# Tuning a minibinder against a MarR family regulator

An aspartate sits on a helix of this target, its negative charge followed along the chain by two arginines. Nearby, strands and histidine-bearing loops complete the binding site. The protein is a DNA-binding MarR family transcriptional regulator from Burkholderiaceae.

Target sequence: MIKTMEKRRTPLAKQAGSTKTGAPPSRVSYVVGQLDRLLKRSLIDVLGEFGLTLPQFTALSVISASGAMTNAKLAERSFITPQSANEVVKTMEANGWVGRVGHPTHGRLIHLFLTDEGRRVLRECDSAIDALEASMLDGVTEIPVDTLRKVLQRCVSNLRG

Starting binder, 63 residues: NLSEEEKEEIVEELFDLMAPNLHFFGEKIDKYEDSDPEKAQKYRDQENEMMEIFSKLIDAIFQ

Computed backbone of the complex, before any changes:
């Protein structure tokens, strides 16, 4: 028989028949929070090898999926302010990843698109991120990956409203 | 006469129509840039011509 300190915190030590409990199982939300922090750290490290920040990668991905978009639409789809989107775009343009097309006197209509270099950088980052995701999912056999994705998507939907 | 908002909506629709062509050119350029740089450049030139046409259409909308 094992006990805990606050009585509920630990156990176990014995690996007899049925599984023993020490501490109660963590809440799903705590595990999601741990995973989020570790994944963000790993993403930042991976992207840094290509000279990108996470906001820059998000912006490249969003622009690539649309083909072209305004700064206002980019901010909306990236869940950042128009000013933050403008700063991200300014840096990406200076790096040669993003180009502009539009009307010289109607700045709101300028659309952003990826250059050849922007597409190349995004493709390389996507490959590295796919490898990271594969590593994160290594040994996950309890449910299909698609089922895991659907469950997580439903949780997101429940909290968004 | 169209309002400024209606003109902006038309421009967004034009870019929505352009998006598949941007994907097409991007794919062709990426496919050939190492193996056939002249062919990749031909697709870049075509993409640039398309972007110039769209710029002229946008200018016409705001005349």
């Amino acid at each position: 028989m094992i006990k805990t300190m606050e009585k509920r915190r630990t156990p176990l030590a014995k690996q007899a028949g049925s599984t023993k409990t020490g501490a109660p199982p963590s809440r799903v939300s705590y595990v999601v929070g741990q995973l989020d922090r570790l994944l963000k750290r790993s993403l930042i490290d991976v992207l840094g090898e290509f000279g990108l920040t996470l906001p820059q990668f998000t912006a490249l991905s969003v622009i690539s999926a649309s083909g072209a978009m305004t700064n206002a639409k980019l901010a909306e789809r990236s869940f950042i302010t128009p000013q933050s989107a403008n700063e991200v775009v300014k840096t990406m343009e200076a790096n040669g990843w993003v180009g502009r097309v539009g009307h010289p006197t109607h700045g709101r209509l300028i659309h952003l698109f990826l250059t050849d270099e922007g597409r190349r950088v995004l493709r390389e980052c996507d490959s590295a991120i796919d490898a990271l995701e594969a590593s994160m999912l290594d040994g996950v056999t309890e449910i299909p990956v698609d089922t895991l994705r659907k469950v997580l998507q439903r949780c997101v939907s429940n909290l968004r409203g | 006469n169209l309002s400024e908002e209606e003109k902006e909506e038309i421009v967004e629709e034009l870019f929505d129509l352009m998006a598949p062509n941007l994907h097409f050119f991007g794919e062709k350029i990426d496919k050939y840039e190492d193996s056939d740089p002249e062919k990749a450049q031909k697709y870049r030139d075509q993409e640039n011509e398309m972007m110039e046409i769209f710029s002229k259409l946008i200018d016409a909308i705001f005349q």

Every structure and every change in binding here is computed, not measured. The binder meets the target with two helices. Each candidate makes substitutions in the binder and is compared with the baseline, the best design so far.

## 1. Ala19 and Ile29

The first candidate changes alanine 19 to glutamine and isoleucine 29 to glutamate. On the first helix, Ala19 grazes the target's Ser66, and Ile29 its Asp116 and Arg119.

Of the two designs, the better predicted binder is the baseline. The variant has no reliable pose, and neither substitution can be blamed alone.

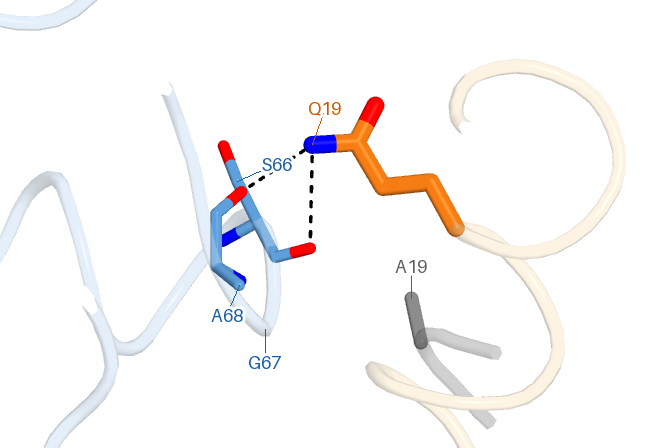
Alanine 19 to glutamine near the target's Ser66, Gly67 and Ala68, with the old side chain gray, the new one orange and target residues blue. The close-ups each come from a single predicted structure, whose polar contacts are dashed; some don't hold up in repeat predictions, and the text doesn't count them.

## 2. Phe15

Next is phenylalanine 15 to tyrosine. This first-helix ring rests against the target's Ala68, Val101 and His111.

Against the baseline, the variant ranks lower for predicted binding. Its placement is uncertain; the added hydroxyl may be awkward to bury on a largely nonpolar patch.

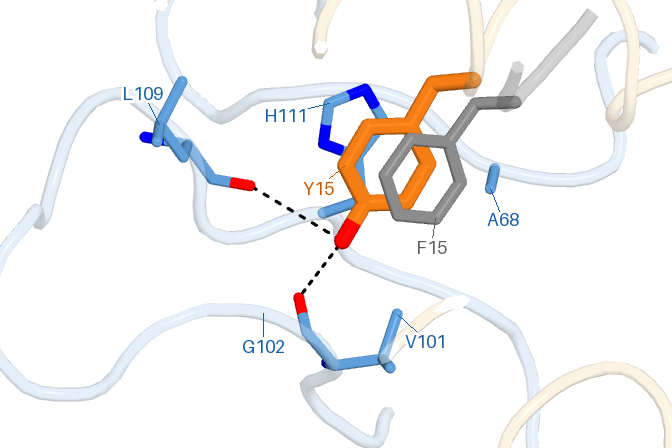
Phenylalanine 15 to tyrosine, with the target's Ala68, Val101 and His111.

## 3. Asp59

On the second helix, we try aspartate 59 to histidine. Asp59 lies against the target's His103 and hydrogen-bonds to it.

The substitution is a predicted setback for binding. No dependable pose emerges. Perhaps a neutral ring is a poor stand-in for a compact, charged hydrogen-bond acceptor.

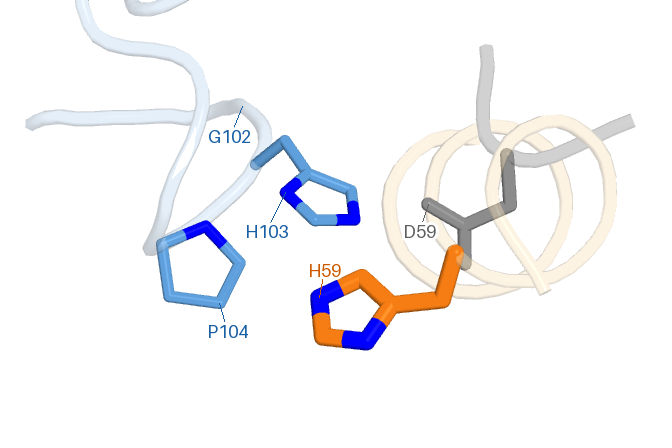
Aspartate 59 to histidine beside the target's His103.

## 4. Leu22 and Phe62

This candidate pairs leucine 22 to serine with phenylalanine 62 to threonine. Leu22 covers the target's Gly67, while Phe62, near the binder's end, meets its His103, His106 and Leu109.

Together they render the binder less sticky in the prediction, with no settled pose. Both replace large hydrophobic groups with small polar ones, so lost packing at either position could be responsible.

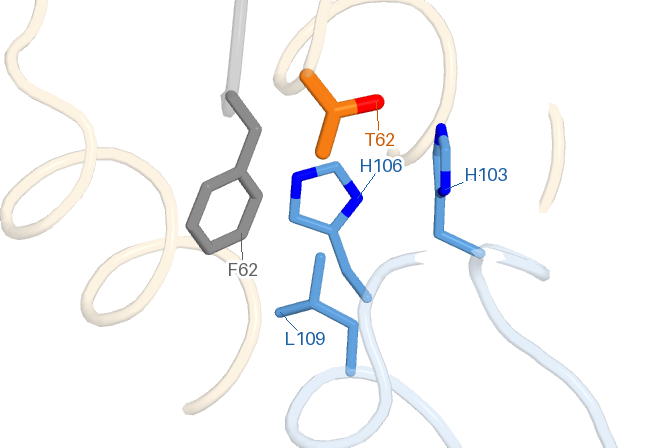
Phenylalanine 62 to threonine, with the target's His103, His106 and Leu109.

## 5. Phe15

Now comes phenylalanine 15 to threonine, replacing the ring that contacts the target's Ala68, Val101 and His111.

The computed verdict is a setback. The binder cannot be placed with confidence, plausibly because threonine is too short and polar to cover this patch.

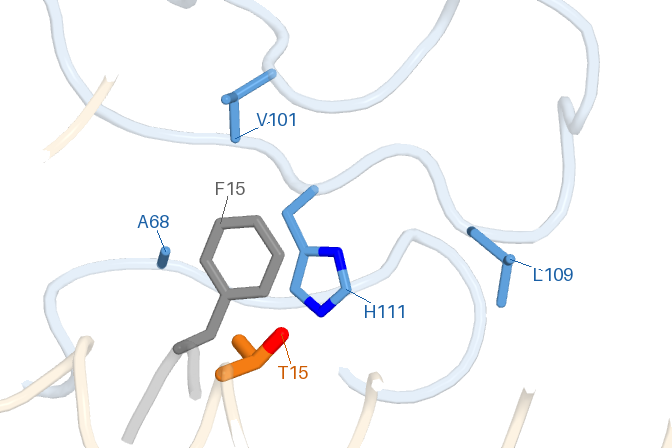
Phenylalanine 15 to threonine, with the target's Ala68, Val101 and His111.

## 6. Ala19

Here the only substitution is alanine 19 to histidine. The original methyl group just brushes the target's Ser66.

The variant is expected to bind less avidly than the baseline. Its pose is unresolved. A light contact need not mean spare room, and a ring may crowd the target's loop.

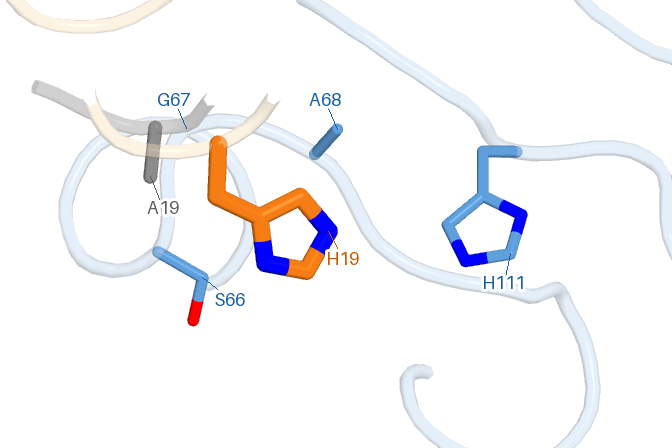
Alanine 19 to histidine near the target's Ser66, Gly67 and Ala68.

## 7. Phe62

We try phenylalanine 62 to arginine, where the ring sits against the target's His103, His106 and Leu109.

Between baseline and variant, the prediction prefers the baseline. The variant finds no convincing pose. A flexible, charged chain probably cannot reproduce the packing of a flat hydrophobic ring.

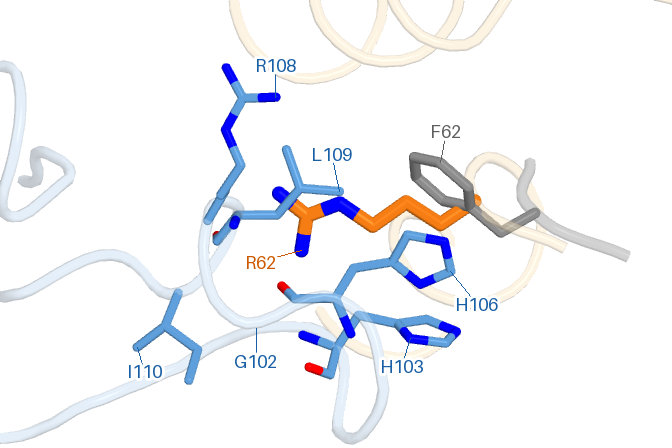
Phenylalanine 62 to arginine in superimposed designs, with the target's His103, His106 and Leu109.

## 8. Glu33

This one changes glutamate 33 to valine. On the first helix, Glu33 holds its negative charge close to the target's equally negative Asp116.

Benchmarked against the baseline, the variant ranks higher for predicted binding and becomes the new baseline.

Val33 only skims the target's Arg123, so the likely benefit is relief from repulsion. Elsewhere, the binder's Glu8, Glu12 and Ala19 gain packing on the target's His106, Leu109 and Ala68 respectively, while its Asp30 loses a salt bridge to the target's Arg119.

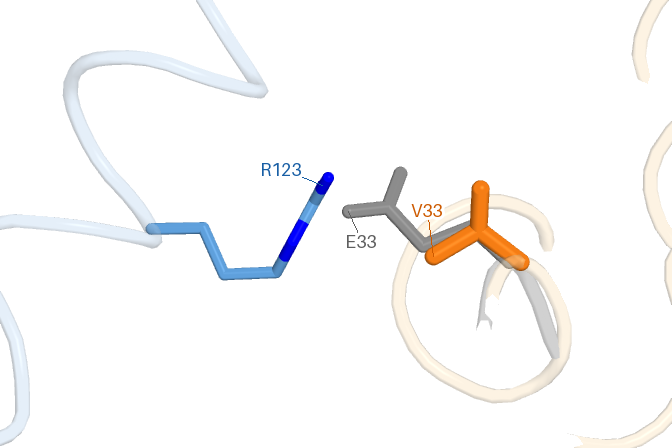
Glutamate 33 to valine in superimposed designs, with the target's Arg123.

## 9. Phe62

The next substitution is phenylalanine 62 to tyrosine. Phe62 still lies against the target's His103, His106 and Leu109.

In this binder, it is a predicted step back. Tyr62 keeps the same partners, so the contacts do not explain the loss. The hydroxyl may give up water without gaining a hydrogen bond.

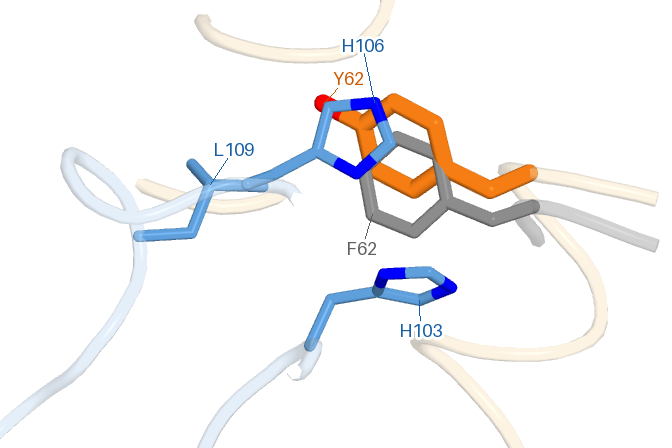
Phenylalanine 62 to tyrosine, with the target's His103, His106 and Leu109.

## 10. Ile29

Changing isoleucine 29 to valine trims one carbon from a side chain that now only grazes the target's Arg119.

This leaves the binder far less sticky in the prediction, without a trustworthy pose. So faint a contact cannot account for that; Ile29 might help support the binder's own fold.

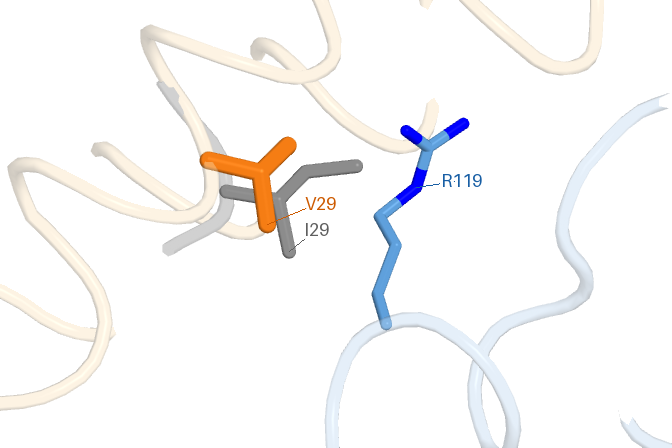
Isoleucine 29 to valine near the target's Arg119.

## 11. Asp59

We try aspartate 59 to asparagine, keeping the shape but removing the charge. In this baseline, Asp59 makes only slight contact with the target's His103.

The predicted result is a large setback, with no reliable placement. As with histidine here, losing the negative charge may matter, though the contacts offer little explanation.

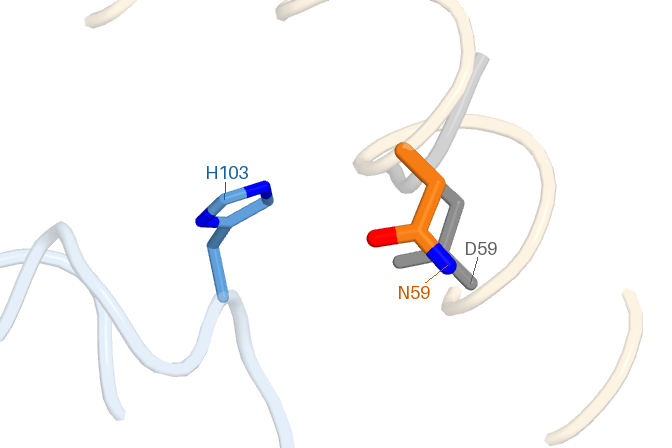
Aspartate 59 to asparagine beside the target's His103.

## 12. Val11 and Ala19

This candidate combines valine 11 to isoleucine with alanine 19 to leucine. Along the first helix, Val11 touches the target's Leu109 and Ala19 its Ala68.

The variant is expected to bind far less avidly than the baseline, and its pose is uncertain. Crowding at position 19 would fit the histidine result, but both side chains grow.

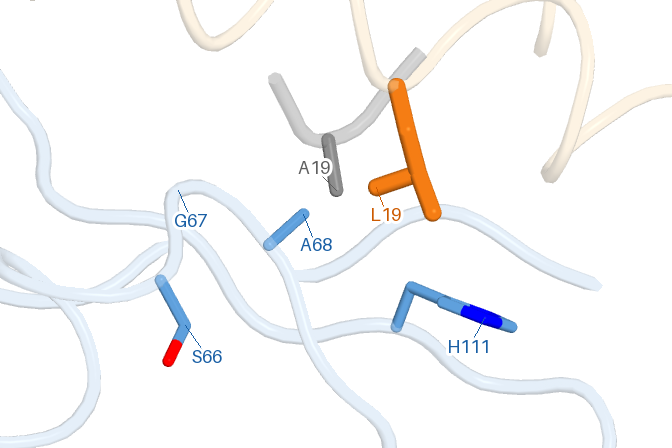
Alanine 19 to leucine, with the target's Ser66, Gly67 and Ala68.

## 13. Asp30

Next is aspartate 30 to isoleucine. This first-helix aspartate leans on the target's Arg123 and forms a salt bridge with it.

Of the two designs, neither is the clearly better predicted binder, so the baseline stays. Ile30 packs against the target's Arg119 and Arg123. Arginine has a hydrocarbon stem, and contact there may offset the lost salt bridge.

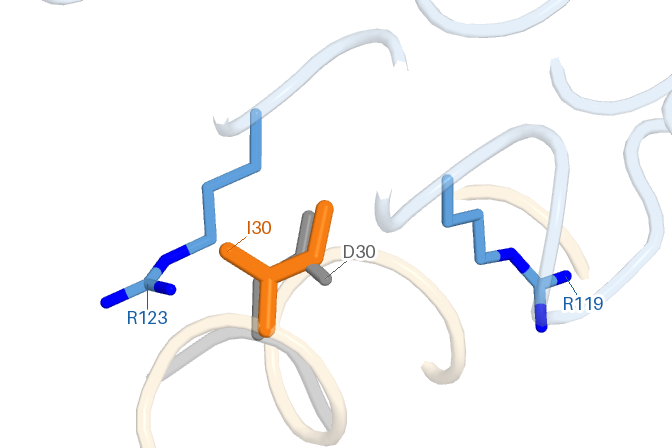
Aspartate 30 to isoleucine, with the target's Arg119 and Arg123.

## 14. Ala19 and Ile29

Here alanine 19 to leucine accompanies isoleucine 29 to methionine. Ala19 rests on the target's Ala68, and Ile29 brushes its Arg119.

Set against the baseline, the variant ranks far lower for predicted binding. No credible pose appears. Both positions have resisted single substitutions, so either could be the cause.

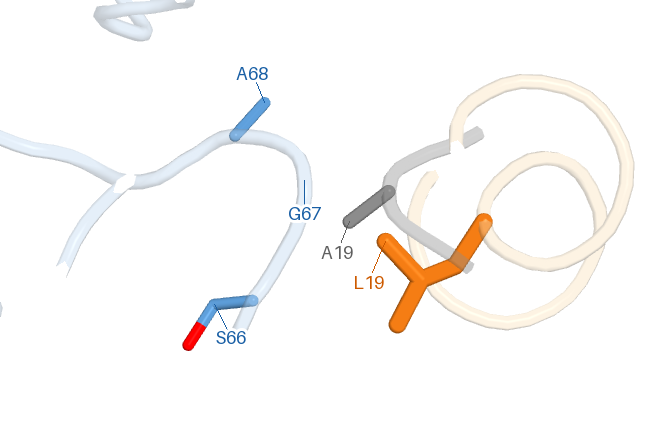
Alanine 19 to leucine near the target's Ser66, Gly67 and Ala68.

## 15. Phe15 and Pro20

This candidate joins phenylalanine 15 to leucine with proline 20 to glutamate. Phe15 now contacts the target's Val101 and His111, while Pro20, also in the first helix, skims its Ser66.

The pair is a predicted improvement for binding, and both substitutions enter the baseline.

Leu15 packs against the target's Leu109 and His111, and Glu20 still hardly reaches Ser66. The binder's Met18 and Leu22 gain contacts with the target's Val101 and Phe113 respectively. Leucine may let the helix settle closer while staying hydrophobic, and removing proline may steady the helix. Their contributions cannot be separated.

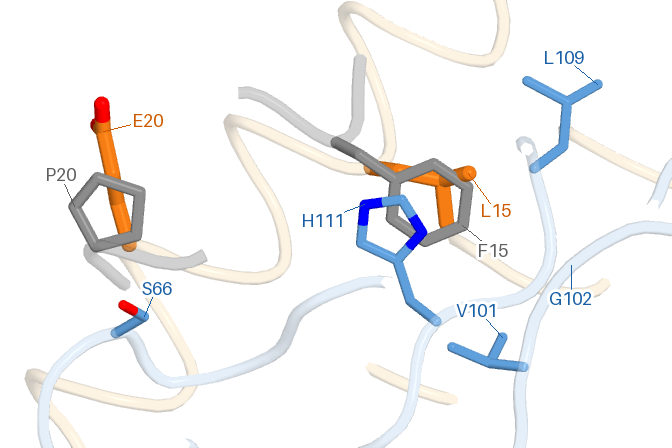
Phenylalanine 15 to leucine and proline 20 to glutamate, with the target's Ser66, Val101, Leu109 and His111.

## 16. Ile29

Now we change isoleucine 29 to tyrosine. Ile29 lightly touches the target's Asp116 and Arg119.

The substitution makes the modelled binder far less sticky. Tyr29 just reaches the target's Arg123, which the binder's Val33 stops packing against. The binder's His23 shifts its hydrogen bond from the target's Ser64 backbone to Ala65. Like charges also draw close: binder Arg44 to target Arg119, and binder Glu47 to target Asp116. Since smaller valine fares badly too, isoleucine's particular shape may keep this region aligned.

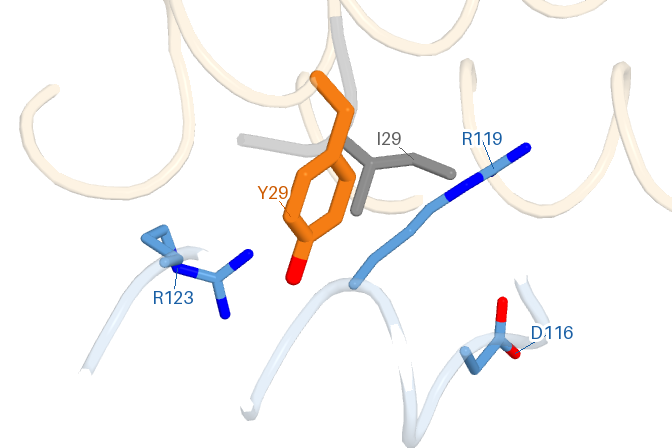
Isoleucine 29 to tyrosine, with the target's Asp116, Arg119 and Arg123.

## 17. Glu47

Changing glutamate 47 to lysine reverses a charge on the second helix. Glu47 currently forms a salt bridge with the target's Arg119.

The computed verdict is an improvement, and Lys47 joins the baseline.

Lys47 takes over from the binder's Arg44 in bridging to the target's Asp116. The binder's Asp30 gains packing and a salt bridge with the target's Arg119, and its His23 hydrogen-bonds to the target's Ala65 backbone. The likely advantage is better charge pairing, with Asp116 and Arg119 both finding partners and one fewer acid near Asp116.

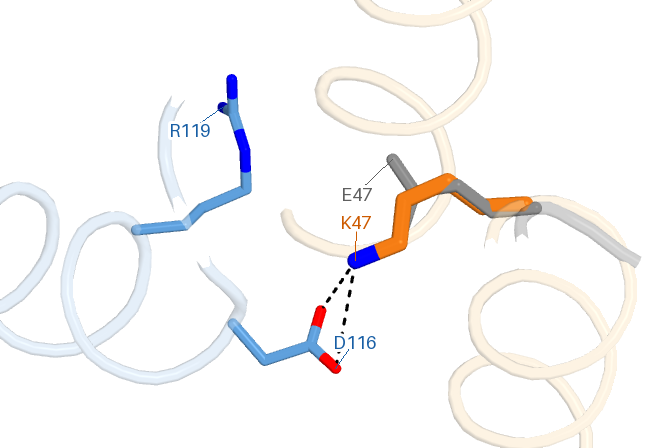
Glutamate 47 to lysine, with the target's Asp116 and Arg119.

## 18. Leu15 and Phe62

This candidate combines leucine 15 to valine with phenylalanine 62 to tryptophan. Leu15 contacts the target's Leu109 and His111, and Phe62 its His103, His106 and Leu109.

The variant is expected to bind far less avidly than the baseline, which stays.

Val15 keeps only His111. Trp62 trades His106 for the target's Pro104 and hydrogen-bonds to its Gly102 backbone. The binder's Val11, Ala19 and His23 find new contacts, but its Glu4 and Glu8 lose the target's His106, and Val11 loses Leu109. Either substitution could be loosening the fit around those two target residues.

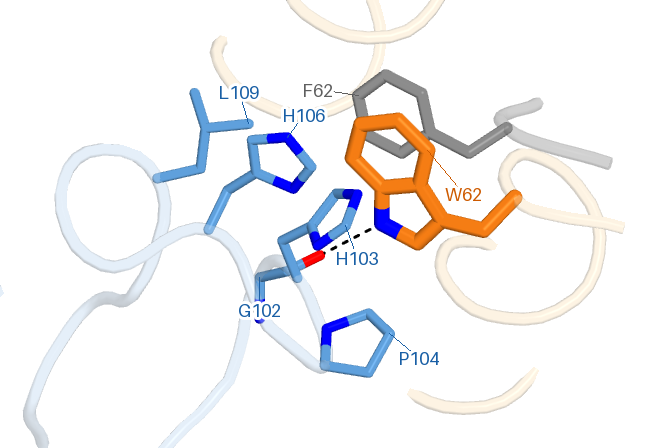
Phenylalanine 62 to tryptophan, with the target's Gly102, His103, Pro104, His106 and Leu109.

## What this target wants

The best design is candidate 17, carrying Leu15, Glu20, Val33 and Lys47. It is predicted to bind far better than the start, with a confidently modelled interface.

Final sequence: NLSEEEKEEIVEELLDLMAENLHFFGEKIDKYVDSDPEKAQKYRDQKNEMMEIFSKLIDAIFQ

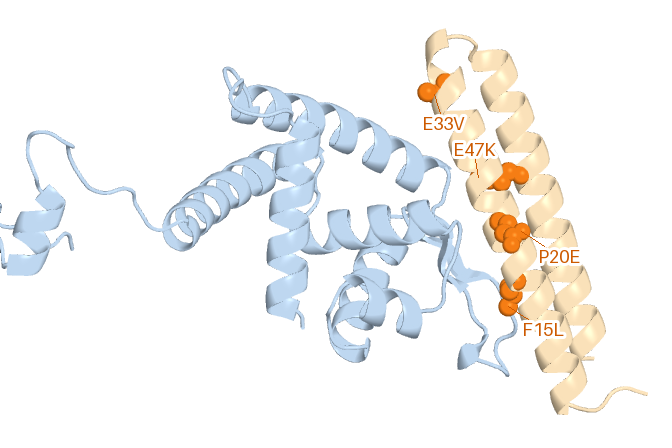
The final complex, with the target pale blue, the binder pale orange and side chains that differ from the start as orange spheres.

The predictions favor close hydrophobic packing over the target's Val101, Leu109, His111 and Phe113, supplied by the binder's Val11, Leu15, Met18, Leu22 and Met51. At position 15 they favor leucine, tested alongside Glu20, and disfavor tyrosine and threonine. Position 62 does best as phenylalanine against the target's His103, His106 and Leu109, and position 19 as a small alanine against its Ala68.

Around the target's Asp116, they favor lysine at binder position 47 and uncharged valine at 33, avoiding acids at both. The target's Arg119 and Arg123 accept either aspartate or isoleucine at binder position 30. The binder's Glu8 and Glu12 pair with the target's Arg108, though neither has been varied.

Finally, the predictions favor keeping the binder's Ile29 and Asp59. Neither is a main contact in the final complex, yet every candidate that replaces either one is predicted to bind worse.